User: A tyrosine at the very end of the chain marks this site on the putative pre-16S rRNA nuclease of Chlamydia trachomatis serovar L2b.

The target sequence is: MNIAKQQQAFLGIDYGKKRIGLAFASSPLLIPLPIGNVEARSSLTLTAQALVSIIKERAVTTVVFGNPLPMQKAYASSVQSEIQELAALIQEMTAIEVILWDERLSSAQAERMLKSDCGLNRKQRKNSSDSLAATLILSSFLDSRKLY

The starting minibinder, 90 residues long, is: NDEEEEEEEELNRLLFFIFIMIIYIFRRILRYHEISEELREYIREAIREIRRILRENEIYTIEEAEEAINEWERVRRMLRRERRERERAQ

How do they fit together?

Model: All structures and binding effects described here are computed predictions, not measurements. The binder's first helix lies along a largely nonpolar target surface that includes Leu33, Pro34, Cys118 and Leu136. Its third helix meets the target's Pro28 to Ile31 loop and that terminal Tyr148. Each variant is compared with the template, the best design so far.

User: What does Glu34Pro do, in a binder loop?

Model: It is strongly disfavored by the calculation. Glu34 has no lasting target contact, yet the variant has no reliable binding pose. Proline may distort the loop, where the neighboring His33 hydrogen-bonds to the target's Asp143.

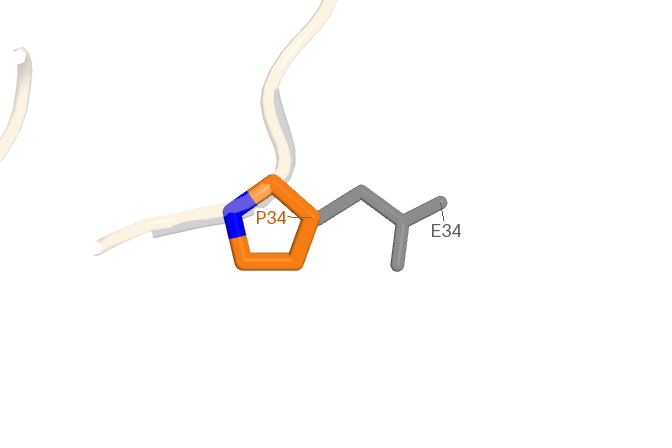
Glu34Pro is overlaid on the template's pose, with no target residue near enough to draw; close-ups show old side chains in gray, new ones in orange and target residues in blue. Here and below, any dashes link polar atoms that lie close in one sampled model; only those that persist from model to model count as bonds in the text.

User: And Arg80Leu, in the third helix?

Model: The modelled interaction gets much weaker. Arg80 only grazes the target's Leu147 and Tyr148, and leucine grazes just Tyr148. Elsewhere, binder Ile22 loses target Ile31, while binder Ile69 and Arg76 lose their contacts with target Leu29, suggesting a looser grip on that loop.

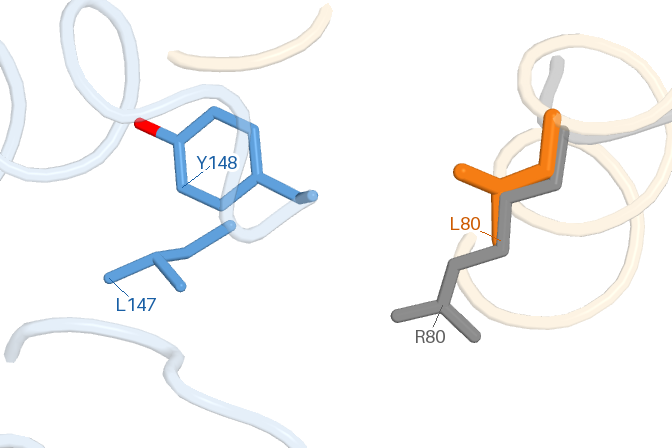
Arg80Leu is shown with target Leu147 and Tyr148.

User: What about Phe17Ile, in the first helix?

Model: The calculation disfavors it. Phenylalanine lies against the target's Pro34, Ser128, Ser131 and Leu132, whereas isoleucine reaches only Pro34 and Leu132. Binder Arg27 gains contact with target Met113, but the shorter, branched side chain probably fills this space less well than a ring.

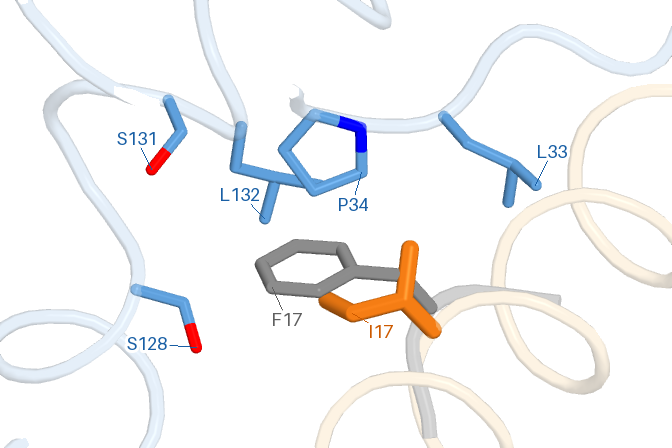
Phe17Ile is shown with target Leu33, Pro34, Ser128, Ser131 and Leu132.

User: How do Ile18Trp, Tyr24Met and Arg27His fare together?

Model: The modelled interaction becomes far weaker. Trp18 adds target Ile31 to the existing Leu33 contact, and Met24 trades target Ser139 for Leu114 and Cys118. His27 still touches target Asp117 but loses arginine's salt bridge. That loss may matter, though the three effects cannot be separated.

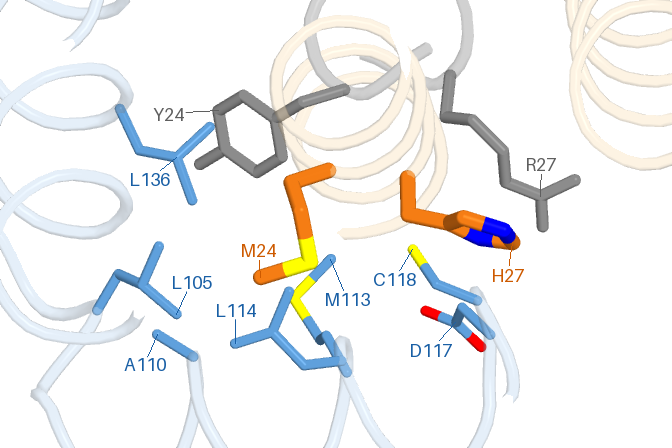
Tyr24Met and Arg27His are shown with target residues including Met113, Leu114, Asp117, Cys118 and Leu136.

User: What happens with Ile20Val, Arg51Glu and Arg76Gly?

Model: This variant is heavily disfavored by the calculation, and its placement is uncertain. In the template, Ile20 rests on target Leu114 and Cys118, Arg51 hydrogen-bonds to the backbone of target Asp117, and Arg76 to that of target Pro28, Leu29 and Leu147. Neither glutamate nor glycine can replace those donor side chains, but no single substitution can be blamed.

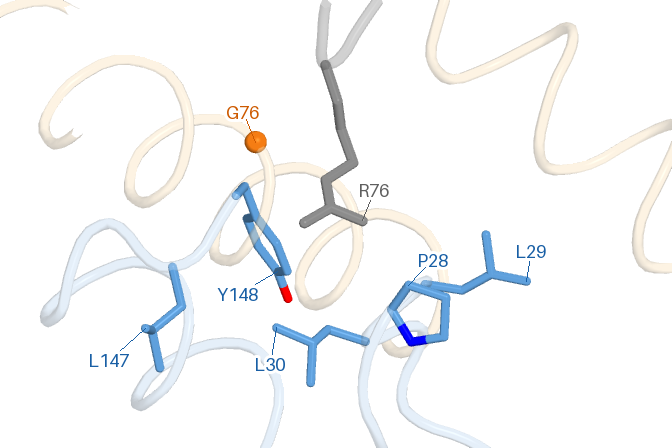
Arg76Gly is overlaid on the template's pose beside target Pro28, Leu29, Leu30, Leu147 and Tyr148.

User: And Arg76Trp alone?

Model: The modelled interaction weakens sharply, with no dependable pose. Arginine ties the target's loop to its tail and also leans on Tyr148. A rigid indole probably cannot reproduce that spread of backbone hydrogen bonds.

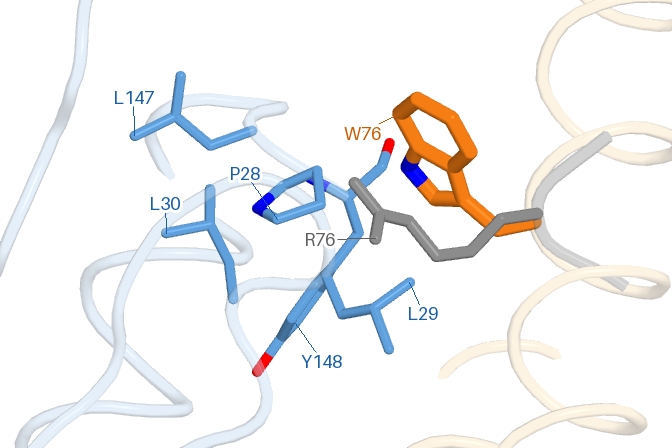
Arg76Trp is shown with target Pro28, Leu29, Leu30, Leu147 and Tyr148.

User: What does Ile69Val do, in the same helix?

Model: The calculation strongly disfavors it. Ile69 sits against the target's Leu29, and with valine the binder cannot be placed reliably. Losing a methyl group may loosen this packing, though that contact hardly explains so large an effect.

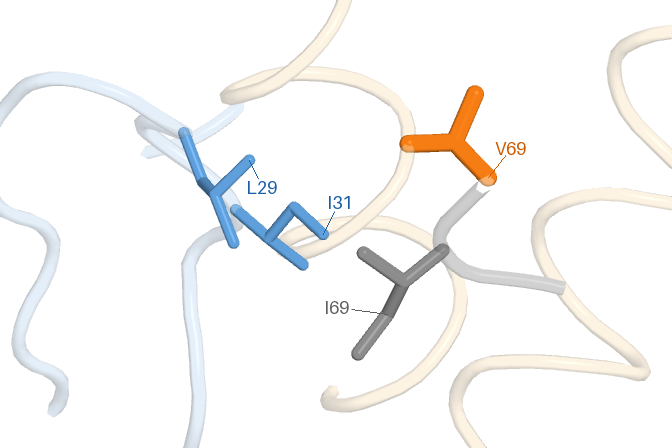
Ile69Val is overlaid on the template's pose beside target Leu29 and Ile31.

User: How about Arg76Ala?

Model: The modelled interaction is much weaker. Alanine makes no persistent target contact, so arginine's backbone hydrogen bonds and Tyr148 packing disappear, while binder Trp72 gains packing on target Leu29. With both a small and a bulky replacement disfavored, arginine's reach and donor groups seem to matter.

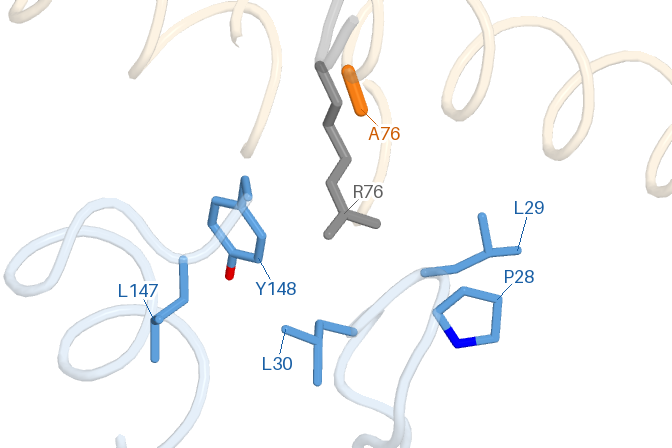
Arg76Ala is shown with target Pro28, Leu29, Leu30, Leu147 and Tyr148.

User: And His33Tyr, in the binder's loop?

Model: It is strongly disfavored by the calculation, leaving the pose unresolved. Histidine hydrogen-bonds to the target's Asp143. Tyrosine can also donate a hydrogen bond, but its hydroxyl lies farther out and may not suit this geometry.

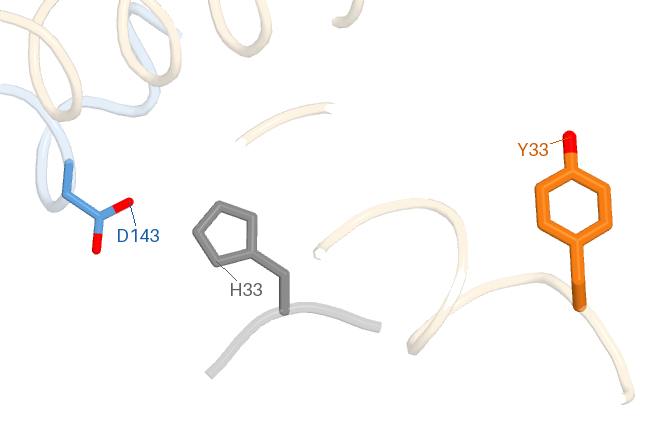
His33Tyr is overlaid on the template's pose beside target Asp143.

User: What about Glu66Leu, in the third helix?

Model: The modelled interaction gets stronger, and this variant becomes the template. Neither side chain holds a target contact, so the interface offers no direct explanation. Leucine might stabilize the binder's own helical packing.

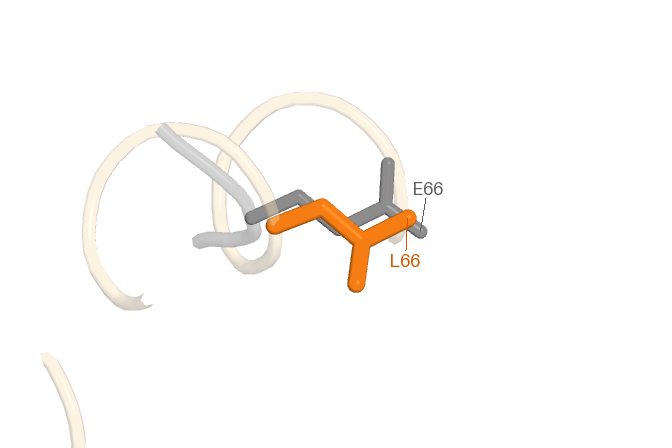
Glu66Leu is shown with no target residue near enough to draw.

User: How do Ile20Val, Tyr24Ile and Trp72His fare?

Model: Together they are heavily disfavored by the calculation, and no trustworthy pose emerges. In this template, Ile20 touches target Met113, Cys118 and Leu132, and Tyr24 touches target Met113 and Leu136. Trp72 hydrogen-bonds to the target's Leu29 backbone and nestles against Leu29, Ile31 and Tyr148. All three side chains shrink, perhaps leaving gaps, but their individual costs are unclear.

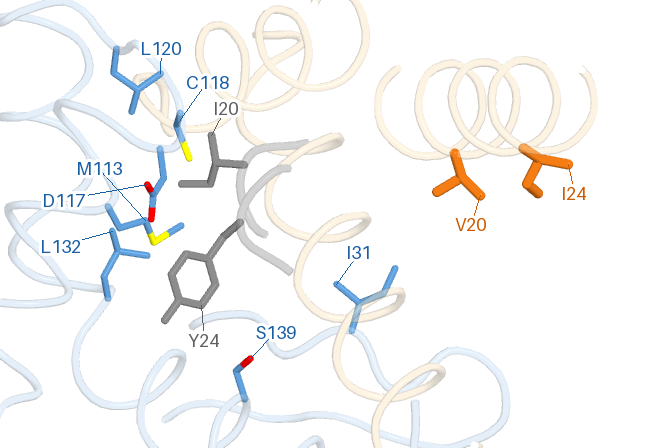
Tyr24Ile and Ile20Val are overlaid on the template's pose beside target residues including Met113, Cys118, Leu132 and Ser139.

User: And Tyr60Trp with Arg76Lys and Arg80Lys?

Model: The modelled interaction gets weaker. Positions 60 and 80 still only brush target Gln124 and Tyr148, respectively. Lys76 keeps the bonds to the target's Pro28 and Leu29 backbone and packs on Tyr148, but misses Leu147. Binder Phe16 also gains target Gln124, while Ile20 loses target Met113. Lysine may bridge loop and tail less well, though it is not isolated here.

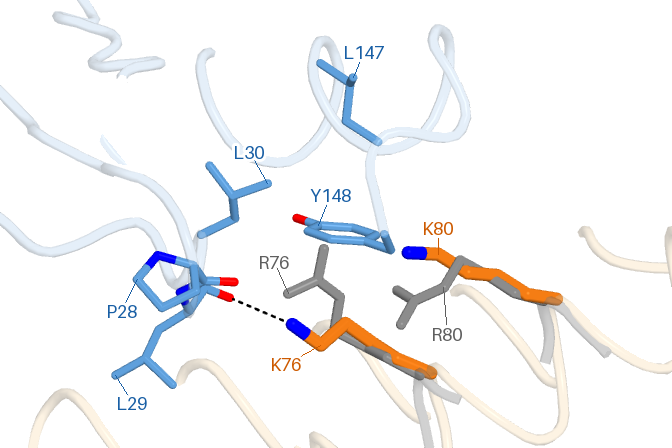
Arg76Lys and Arg80Lys are shown with target Pro28, Leu29, Leu30, Leu147 and Tyr148.

User: What does Ile20Val do by itself?

Model: The calculation strongly disfavors it, and the binder's position is uncertain. Isoleucine's extra carbon presumably helps fill the space among target Met113, Cys118 and Leu132. This substitution could therefore account for both earlier combinations containing it, without showing that its partners are harmless.

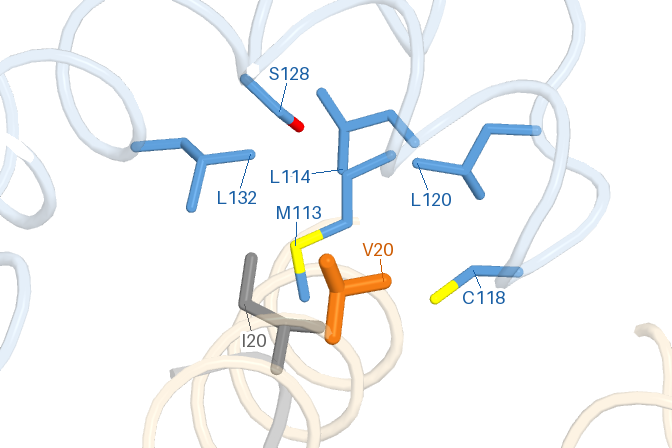
Ile20Val is shown with target Met113, Leu114, Cys118, Leu120, Ser128 and Leu132.

User: What about Phe17Tyr, Tyr24Val and Trp72Tyr?

Model: The set is favored by the calculation, and all three carry into the template. Tyr17 keeps target Pro34 but loses Ser128 and Leu132. Val24 retains target Met113 and Leu136, and Tyr72 preserves tryptophan's packing and its bond to the target's Leu29 backbone. Binder Ile20 loses target Met113, while binder Arg28 gains a hydrogen bond to target Ser139 and packs on Ser139 and Ser140. The smaller valine may give Arg28 room, but the credit belongs to the group.

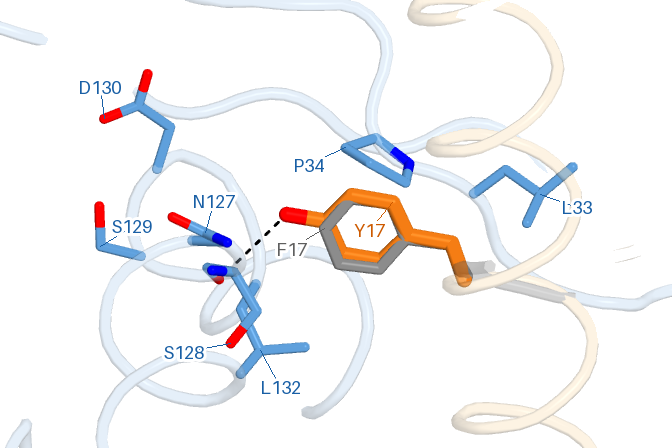
Phe17Tyr is shown with target residues including Pro34, Ser128, Ser129 and Leu132.

User: And Thr61Ser, in a binder loop?

Model: The modelled interaction strengthens, so Ser61 joins the template. Neither residue has a stable target contact. Binder Arg28, however, leaves target Ser139 and forms salt bridges with target Glu103 and Asp143. That charge pairing may help, although how serine brings it about is unclear.

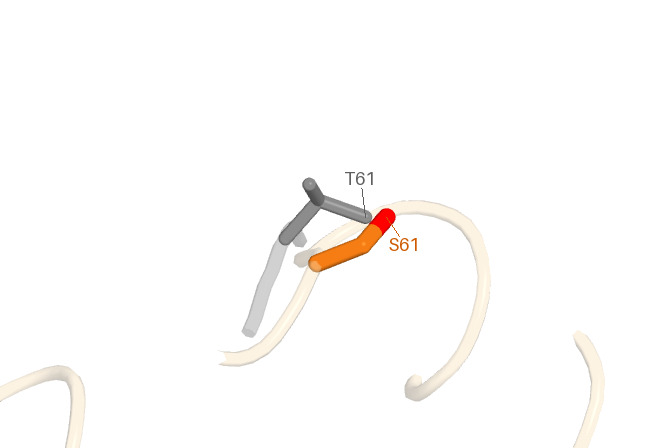
Thr61Ser is shown with no target residue near enough to draw.

User: What does Glu7Leu do, early in the first helix?

Model: The modelled interaction is essentially unchanged, and the template keeps Glu7. Neither side chain engages the target, and a new contact between binder Ile23 and target Asp117 brings no evident benefit.

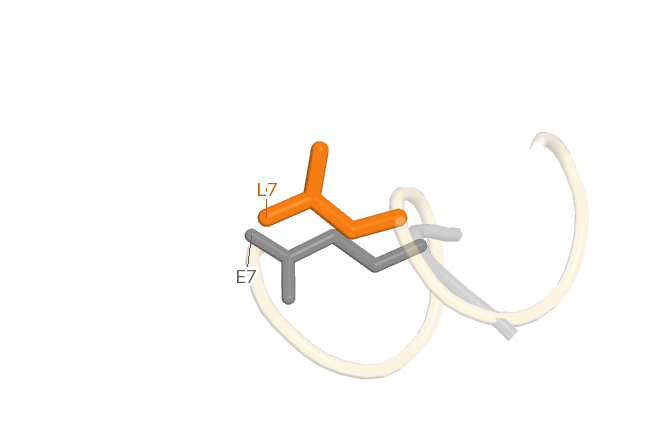
Glu7Leu is shown with no target residue near enough to draw.

User: How do Ile47Leu, Arg51Met and Arg76Gly fare?

Model: They are strongly disfavored by the calculation, with no reliable pose. Ile47 only skims target Asp117, but Arg51 bonds to the target's Ser116 and Asp117 backbone, which methionine's side chain cannot do. Glycine removes Arg76's link between the target's loop and tail. That fits the other results at position 76, though the shares remain unknown.

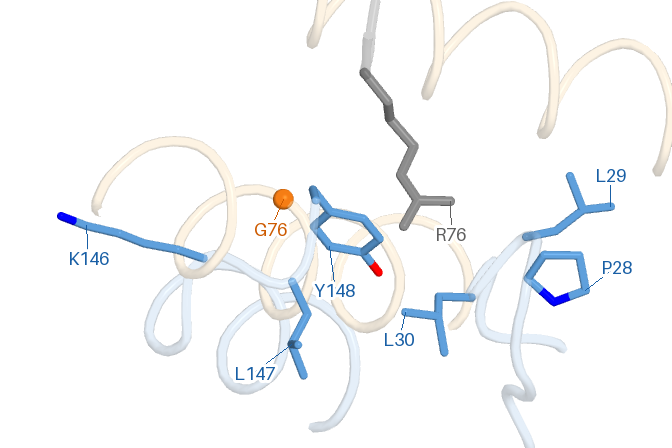
Arg76Gly is overlaid on the template's pose beside target Pro28, Leu29, Leu30, Lys146, Leu147 and Tyr148.

User: Which design comes out best overall?

Model: The one carrying Phe17Tyr, Tyr24Val, Thr61Ser, Glu66Leu and Trp72Tyr. Its modelled interaction is much stronger than the starting design's, and its interface is predicted with confidence.

Its sequence is: NDEEEEEEEELNRLLFYIFIMIIVIFRRILRYHEISEELREYIREAIREIRRILRENEIYSIEEALEAINEYERVRRMLRRERRERERAQ

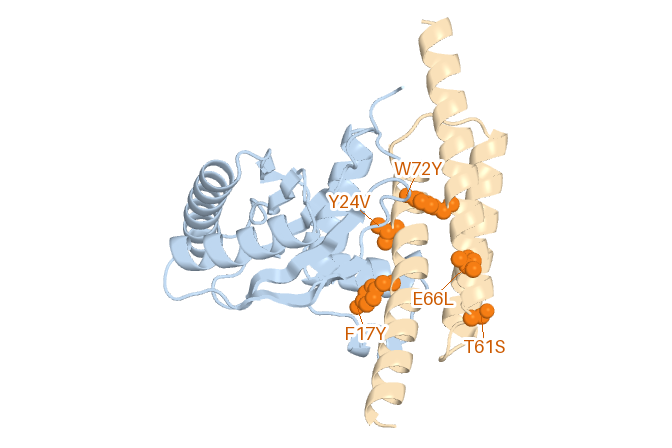
The final complex shows the target in pale blue and the binder in pale orange, with side chains that differ from the start as orange spheres.

User: So what does this target want from a binder?

Model: The predictions favor a nonpolar helical face with well-placed hydrogen-bond donors around it. On the first helix, that means isoleucine at 20, finally against target Leu114 and Leu120, and an aromatic ring at 17 against target Pro34. In the final model, Tyr17 also bonds to the target's Ser129 backbone. Binder Leu14, Ile18, Met21 and Ile22 extend the nonpolar face, and valine can suffice at 24.

At the target's loop and tail, the predictions favor Ile69 against Leu29, an aromatic donor at 72, and Arg76 reaching the backbone of Pro28, Leu29 and Leu147. Binder Arg27 pairs with target Asp117, Arg28 with target Glu103 and Asp143, and His33 with Asp143. Binder Arg51 bonds to the target's backbone, though none of these arginines at 27, 28 and 51 is tested alone.

The calculation argues against trimming Ile20 or Ile69 to valine, replacing Arg76, and placing isoleucine at 17, tyrosine at 33, proline at 34 or leucine at 80. Away from the interface, it favors Ser61 and Leu66, presumably through the binder's own structure.